# Side-chain swaps in a nanobody against a MarR-type protein

The site on the HTH marR-type domain-containing protein from Actinomycetes posed a mixed chemical problem. A binder had to meet exposed strand backbone, threonines that offer both methyl and hydroxyl groups, and charges of either sign, along with neighbouring loops and helices. All structures and binding outcomes here were computed, and none was measured.

Target sequence: MTSSASDGPSRRHWTFLTNHTHVLLCLTEGTESTVRELARRVDITERAVQMILADLVEEGYVTKTRVGRRNTYTVNPEGRLRHPLESHHTVGDLLAALR

Starting nanobody: QVQLQESGGGLVQPGSSLRLSCAASGFAFDYLEMHWVRQAPGKGPEWVSIINPGSDYINYATSVKGRFSISRDNPSKTLYLQMNSLRPEDSAVYYCARPKLRLKEVDVNDLSLFYRGQGTQVTVSS

Co-folded model of the target and the binder:
């Protein structure tokens, strides 16, 4: 049995944007985005991706489209950002700055 | 407001080709998946094809695979459907469509959950 070889507490990574934004970027750029592929691209767990997608769908930032036996996810670019410091901008504004 | 306007339909013989166009305005076309659907007289709507914003995910109904090709031009906000080897059973009004984004979930088999244009008539007969 190998012990967890995780780096010490000093290997914290931060980014300017949350993983919710990273999932949104993948959805506008990527191929068919399975939970597994999103997890690989964002470098987080599949459970975290499922929670992020659920958040985004619940709050109206993403619409799930059923196509036969498969689903696709579409970003709603007109959704306003949530934090009061950001709320005069939309998801579309955010993504345009990052593309 | 969302506007979608289809064009390019007509009366053609079996085996012919047609290219449909859809001009989009009033929304951020570049960020959205787009669909083609069709409806023959007296029948329910039939989903035809999907293309994602980057054109790297594309799918078709089995009835049209190998004959139809969806594409888009994001700078001109235009969606296309190239229809080859047309058959009488392809006769329908063709609509371009996008999902209503205030909804949590939509299904391509329920056209009421999509914005669509007025449609363009395709008639294939000898």
């Amino acid at each position: 049995m190998t012990s967890s070889a995780s780096d010490g507490p000093s290997r914290r990574h931060w980014t300017f944007l949350t993983n919710h934004t990273h999932v949104l970027l993948c959805l506008t750029e990527g191929t068919e985005s399975t939970v597994r592929e999103l997890a690989r691209r964002v470098d987080i767990t599949e459970r975290a991706v499922q929670m992020i997608l659920a958040d985004l769908v619940e709050e109206g930032y993403v619409t799930k489209t059923r196509v036969g036996r498969r689903n696709t996810y579409t970003v709603n670019p007109e959704g306003r950002l949530r934090h009061p410091l950001e709320s005069h901008h939309t998801v579309g504004d955010l993504l345009a700055a990052l593309r | 407001q969302v506007q979608l306007q289809e064009s390019g339909g007509g009366l053609v013989q079996p085996g012919s080709s047609l290219r449909l166009s859809c001009a989009a305005s009033g929304f951020a076309f570049d960020y959205l998946e787009m669909h083609w659907v069709r409806q023959a007289p007296g029948k329910g709507p039939e989903w035809v094809s999907i293309i994602n914003p980057g054109s790297d995910y594309i799918n078709y109904a089995t009835s049209v695979k190998g004959r139809f090709s969806i594409s888009r031009d994001n700078p001109s906000k235009t969606l296309y459907l190239q229809m080859n080897s047309l058959r009488p059973e392809d006769s329908a009004v063709y609509y371009c469509a996008r999902p209503k984004l205030r909804l949590k979930e939509v299904d391509v088999n329920d056209l009421s959950l999509f914005y669509r244009g007025q449609g363009t008539q395709v008639t294939v007969s000898s």

Numbering is sequential along each chain and follows no antibody scheme. Residues belong to the nanobody unless identified as the target's. Each mutant was made from, and compared with, the best design so far, called the template.

## CDR1 and CDR2 at the target's loops

The first mutant, Tyr31Asp with Tyr57Ala, ranked far worse than the starting design. Tyr31 had packed against target Pro77 and Gly92 and hydrogen-bonded to the glycine's backbone, while Tyr57 had rested on target Glu32 and Thr72. The mutant could not be placed reliably. Lost aromatic surface was a plausible cause, although the two swaps could not be separated.

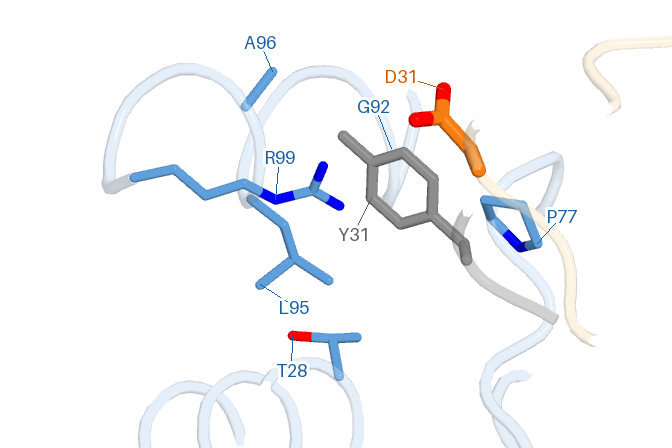
Tyr31Asp near target Pro77, Gly92 and Leu95, with the old side chain in gray, the new one in orange and target residues in blue. The close-ups each come from a single predicted structure, whose polar contacts are dashed; a bond that most other predictions lack is treated as absent in the text.

Leu32His with His35Gly was predicted to be severely damaging. Leu32 had lain against target Pro77 and His35 had only grazed target Thr65, and without them the binding mode became uncertain. A polar ring beside the proline or a cavity left by glycine could have been responsible.

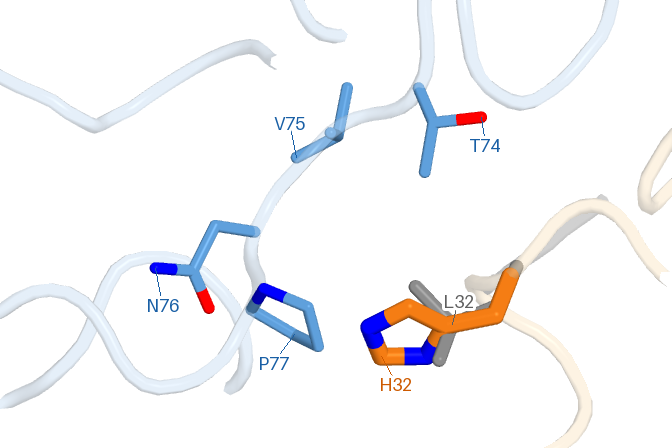
Leu32His, laid onto the template's pose, beside target Thr74, Asn76 and Pro77.

Leu32Ile ranked better and became the template. Isoleucine kept the nonpolar contact with target Pro77. Elsewhere, Leu101 gained packing against target Thr63, and Tyr57 lost its contact with target Glu32. Branching closer to the backbone may have adjusted how the neighbouring loops sat.

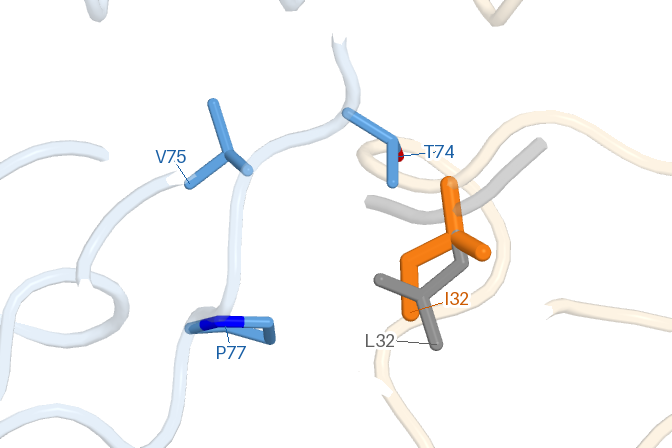
Leu32Ile beside target Thr74, Val75 and Pro77.

With Asn52Ser and Tyr57Phe together, predicted binding was weaker. Asn52 had brushed target Ser33, whereas serine found no stable partner. Phe57 still met target Thr72 and also reached Arg70. Since ring packing survived, the cost may have come from the missing tyrosine hydroxyl or the shorter residue at 52.

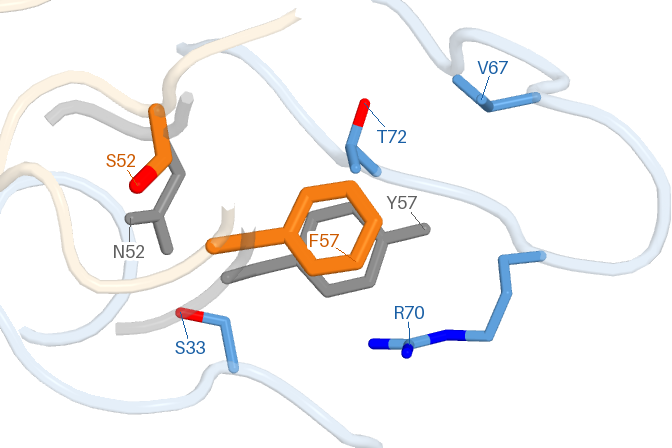
Tyr57Phe and Asn52Ser with target Ser33, Arg70 and Thr72.

The mutant carrying Asp30Tyr and Tyr57Asp was far inferior by the score. Asp30 had made only marginal contact with target Thr28, while Tyr57 had packed against target Thr72. No dependable pose remained. Loss of the ring at 57 was again a suspect, though a second swap again obscured its role.

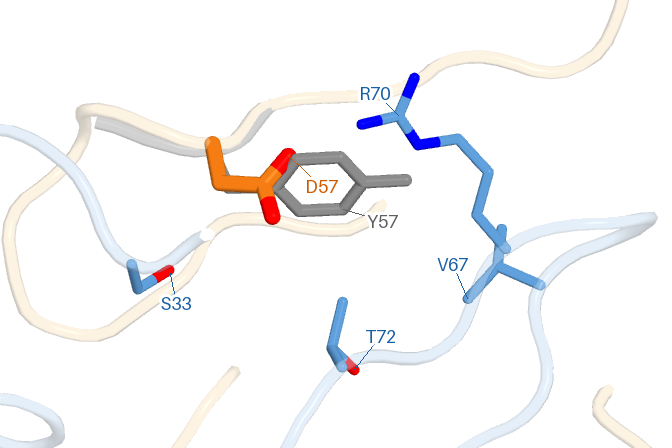
Tyr57Asp, laid onto the template's pose, near target Val67, Arg70 and Thr72.

Asp56Gly was predicted to be beneficial and was carried forward. Aspartate had packed against target Gly30 and Thr31 and hydrogen-bonded to the backbone of target Thr31 and Glu32. Glycine instead formed a backbone-to-backbone bond with target Gly30, and Tyr57 gained contact with target Arg70. Greater backbone freedom, or removal of a negative charge near target Glu32, may have outweighed the lost contacts.

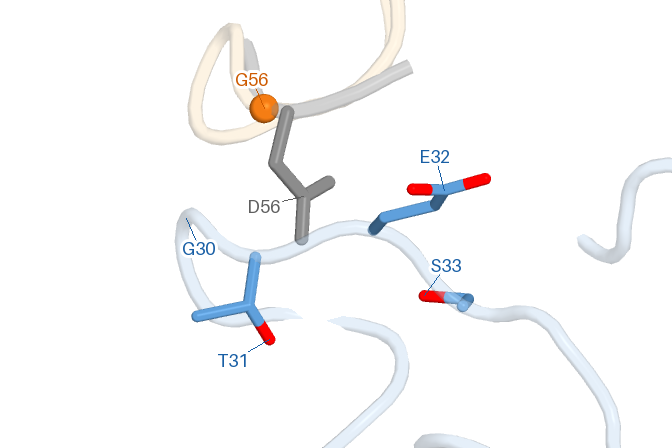
Asp56Gly beside target Gly30, Thr31 and Glu32.

## The target's strands and their margins

Leu101Glu, in CDR3, ranked far worse. Leucine had packed against target Thr63, Thr74 and Asn76, with its backbone hydrogen-bonded to the first and last of these. Glutamate held no lasting contact, and both Glu33 and Ile50 lost interactions with target Thr72. The cost of stripping water from a carboxylate probably kept it out of the leucine's place.

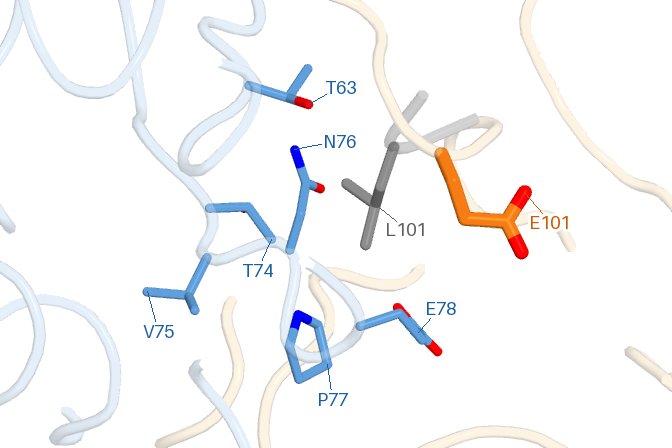
Leu101Glu with target Thr63, Thr74 and Asn76.

Asn52Gln was predicted to be neutral, and the template kept asparagine. In this template Asn52 bonded to the backbone of target Thr31, whereas the longer glutamine reached the backbone of target Tyr73. One amide hydrogen bond apparently substituted for another.

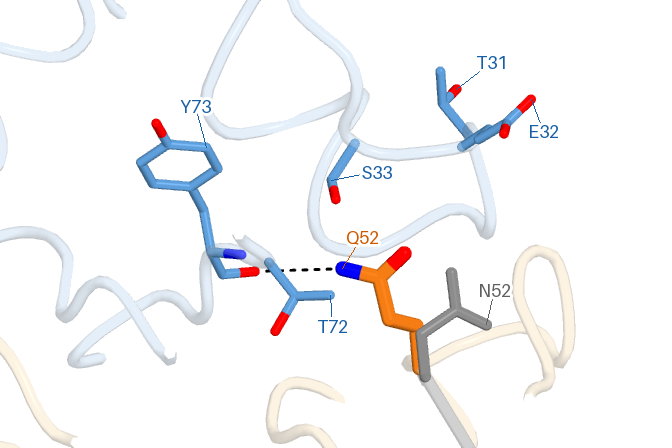
Asn52Gln near target Thr31, Ser33 and Tyr73.

Leu103Pro weakened predicted binding. Both residues made a backbone hydrogen bond to target Thr63, so the contacts did not explain the difference. Proline's ring may have restricted CDR3 just ahead of the stretch that paired with the target strand.

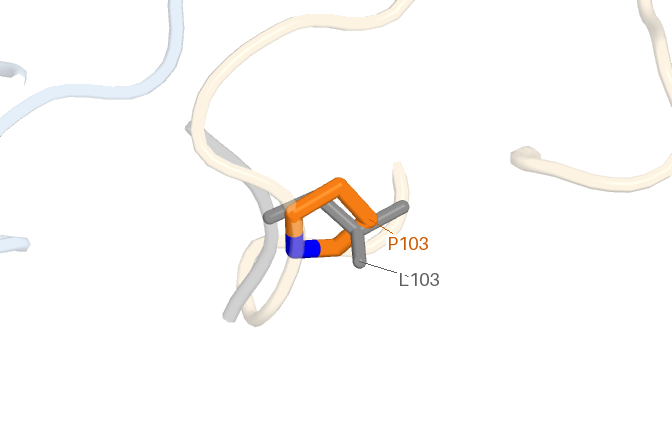
Leu103Pro, with no target residue close enough to be drawn.

Val108Asp was predicted to be strongly deleterious. Valine had paired its backbone with target Arg66 and laid its side chain against target Val67. With aspartate, the complex had no reliable arrangement. Despite the nearby arginine, this position appeared to need a nonpolar partner for the target's valine.

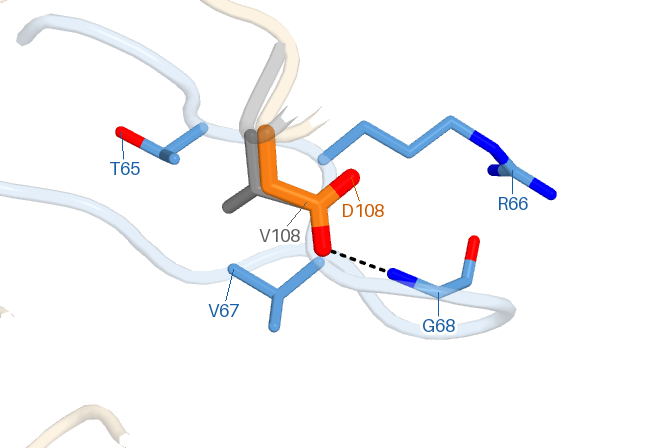
Val108Asp beside target Arg66 and Val67.

Glu33Thr ranked about level with the template and was not retained. Threonine kept the packing against target Thr74 but gave up glutamate's hydrogen bonds to target Thr65 and Thr72. New contacts may have compensated: Tyr57 met target Glu32 and bonded to target Arg70, and Pro99 settled against target Thr74.

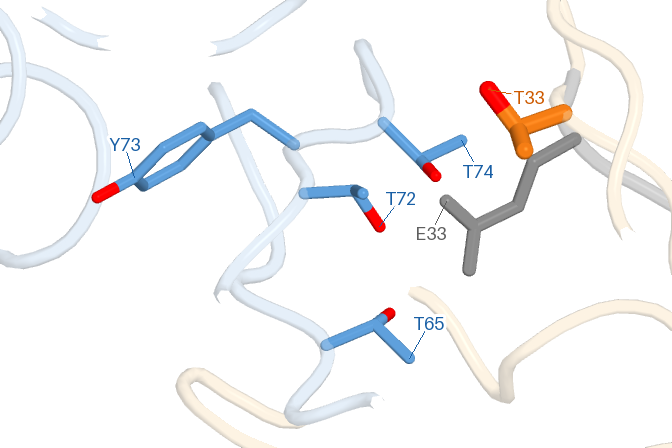
Glu33Thr facing target Thr65, Thr72 and Thr74.

Predicted binding was much weaker for Tyr57Glu. The ring's packing against target Arg70 and Thr72 gave way to a hydrogen bond with the backbone of target Ser33. This single swap suggested that a polar bond could not replace the aromatic surface, in line with the earlier paired swaps to alanine and aspartate.

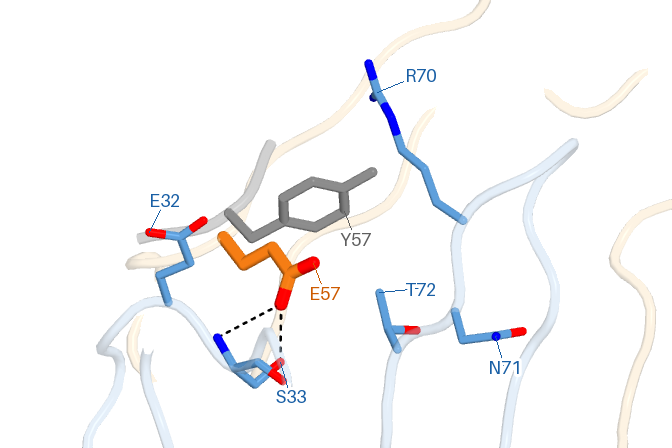
Tyr57Glu near target Ser33, Arg70 and Thr72.

## Around target Pro77, Thr72 and Gly30

Ala28Leu combined with Glu33His was superior by the score, and both swaps entered the template. Leu28 offered a larger nonpolar group to target Pro77, which alanine had also touched. His33 kept the hydrogen bond to target Thr72 and the packing against Thr74, but no longer engaged Thr65. Neither swap was tested alone, so the gain belonged to the pair.

The surrounding contacts also shifted. Asn52 moved its hydrogen bond from target Thr31 to the backbone of target Gly30, Gly54 made a backbone bond with target Thr28, and Pro99 met target Thr74. Tyr31 lost contact with target Thr28, as did Tyr57 with target Arg70.

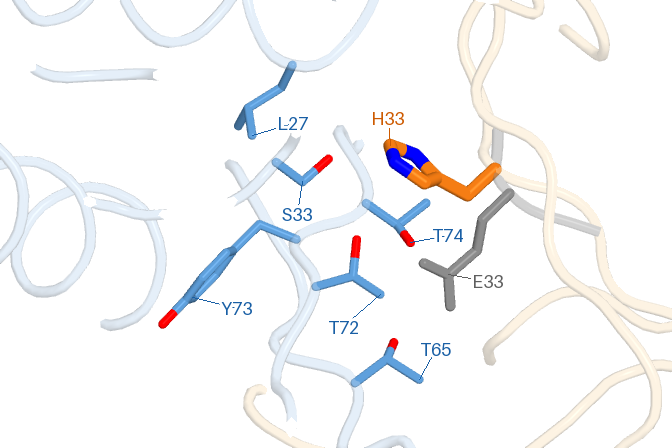
Glu33His facing target Thr65, Thr72 and Thr74.

Tyr31Val with Leu103Thr ranked far worse. Tyrosine had spanned target Pro77 and Leu95, whereas valine touched target Pro77 and Thr28. Thr103 preserved the backbone bond to target Thr63. Some contacts formed elsewhere, but Ile50, Asn52 and Pro99 lost theirs. The shorter reach at 31 was one possible cause, although a contribution from 103 could not be excluded.

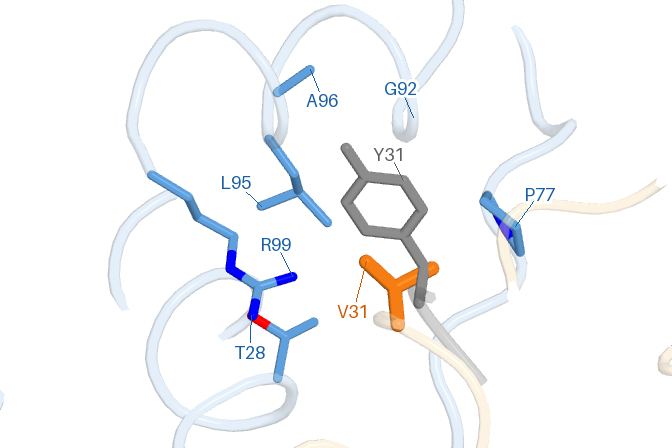
Tyr31Val among target Thr28, Pro77 and Leu95.

Asn52Tyr with Asn59Trp was predicted to be tolerated, with no clear gain, and the template stood. Tyr52 traded the bond to target Gly30 for packing along target Gly30, Thr31, Glu32 and Thr72. Where Asn59 had only skimmed target Arg70, tryptophan covered that residue along with target Val67 and Thr72. The added surface may have been offset by lost hydrogen bonds, including that between Gly54 and target Thr28.

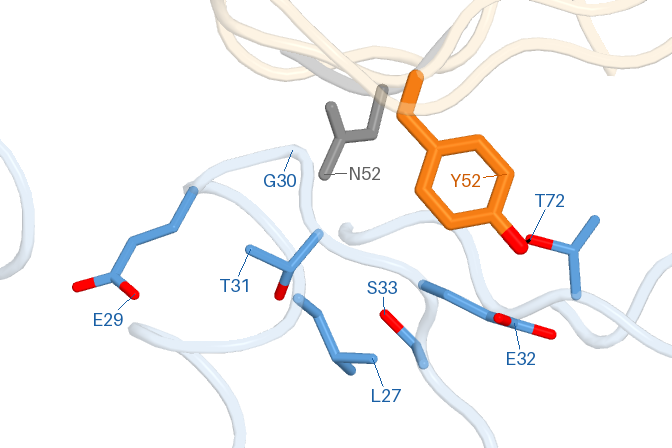
Asn52Tyr beside target Gly30, Thr31, Glu32 and Thr72.

Tyr57Trp was inferior by the score. Tyrosine in this template rested on target Glu32, and tryptophan additionally reached target Val67, Arg70 and Thr72. However, Ile50 lost target Thr72, and Asn52 and Gly54 lost their bonds to the target backbone. Although His33 and Gly56 gained contacts, the larger ring seemed to disturb the fit of CDR2.

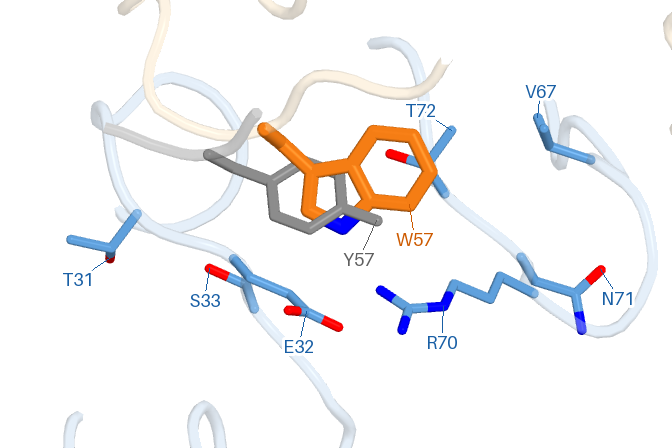
Tyr57Trp with target Glu32, Val67, Arg70 and Thr72.

Pro99Asn was predicted to be highly damaging. Proline's packing against target Thr74 dwindled to glancing contacts, and Leu101 lost both that threonine and its backbone bond to target Thr63. The rigid ring probably helped to position this part of CDR3 as well as supplying nonpolar surface.

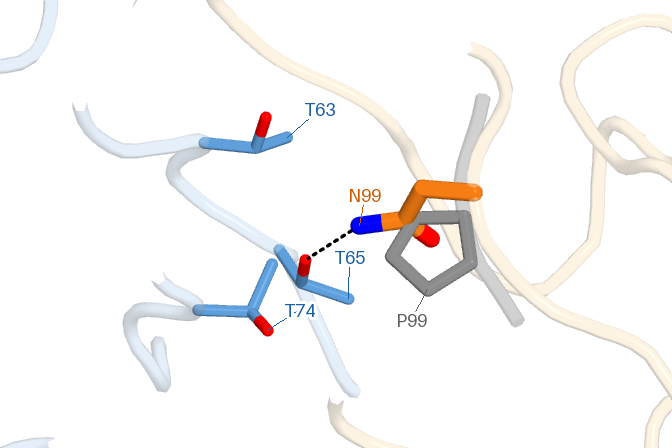
Pro99Asn near target Thr63, Thr65 and Thr74.

For Pro53His with Val108Lys, predicted binding was far weaker. Pro53 had sat against target Thr28, and Val108 had engaged target Arg66 and Val67. The mutant's placement was unreliable. Lysine beside the target's arginine may have been unfavorable, and the result matched the earlier one for a charge at 108, but replacing the proline could also have reshaped CDR2.

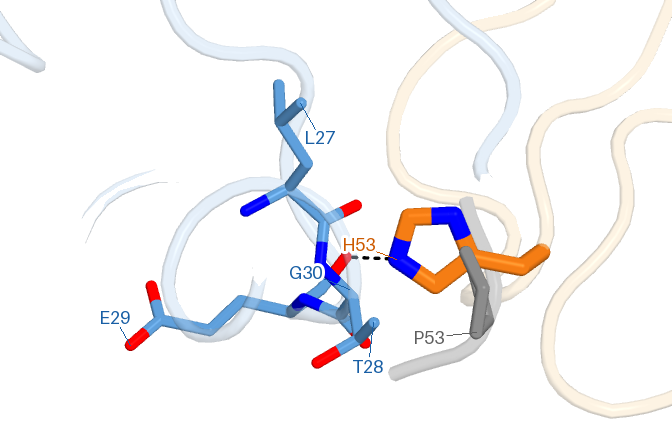
Pro53His beside target Leu27, Thr28 and Glu29.

Asn52Thr ranked far worse. The hydrogen bond to the backbone of target Gly30 disappeared, leaving only faint contact with target Glu29 and Gly30. Reach seemed to matter here, since glutamine and tyrosine had found other partners in neutral mutants, whereas the shorter serine and threonine found no firm ones.

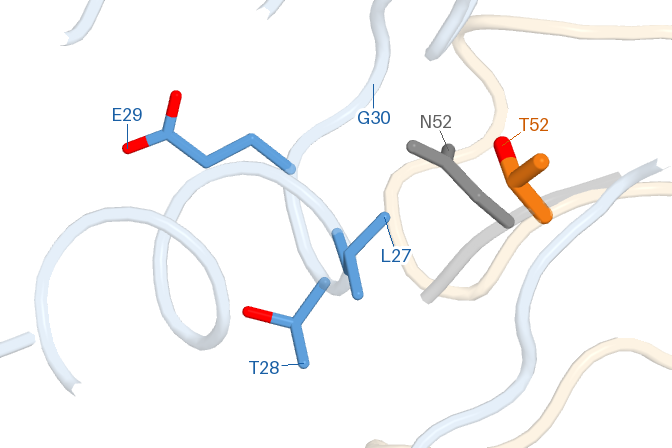
Asn52Thr near target Glu29 and Gly30.

## The whole interface

The best design carried Ala28Leu, Leu32Ile, Glu33His and Asp56Gly. It ranked far better than the start, and its interface was predicted with confidence.

Final sequence: QVQLQESGGGLVQPGSSLRLSCAASGFLFDYIHMHWVRQAPGKGPEWVSIINPGSGYINYATSVKGRFSISRDNPSKTLYLQMNSLRPEDSAVYYCARPKLRLKEVDVNDLSLFYRGQGTQVTVSS

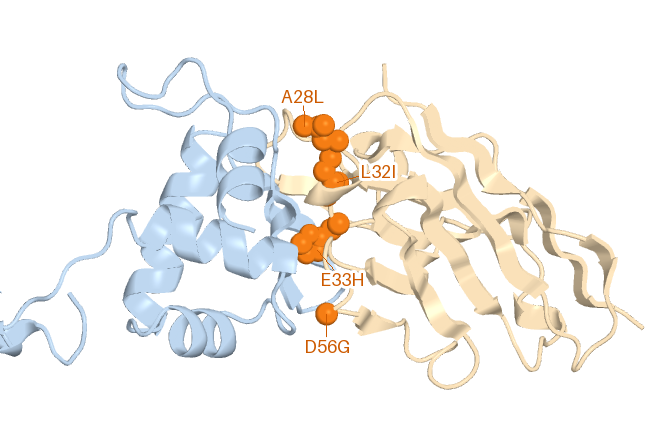
The final complex, with the target in pale blue, the nanobody in pale orange and side chains that differ from the start as orange spheres.

Along the target's strand, the predictions favored backbone pairing flanked by nonpolar side chains. Lys104, Val106 and Val108 paired with the backbone of target Lys64 and Arg66, while Pro99 and Leu101 covered target Thr74 and Val108 met target Val67. Lys104 and Asp107 formed salt bridges with target Glu58 and Arg66, respectively, although no swap tested them.

Around target Pro77, the preferred design placed hydrophobic and aromatic residues: Leu28, Tyr31 and Ile32. Position 33 did not need a negative charge. In CDR2, the predictions favored glycine at 56, tyrosine at 57 and a side chain at 52, such as asparagine, long enough to engage the target.

They disfavored acidic residues at 57, 101 and 108, threonine at 52, asparagine at 99 and proline at 103. Small residues at 31 were also suspect, though only from paired swaps. Bulk added to CDR2 was not rewarded, and tryptophan at 57 touched more of the target yet gave weaker predicted binding.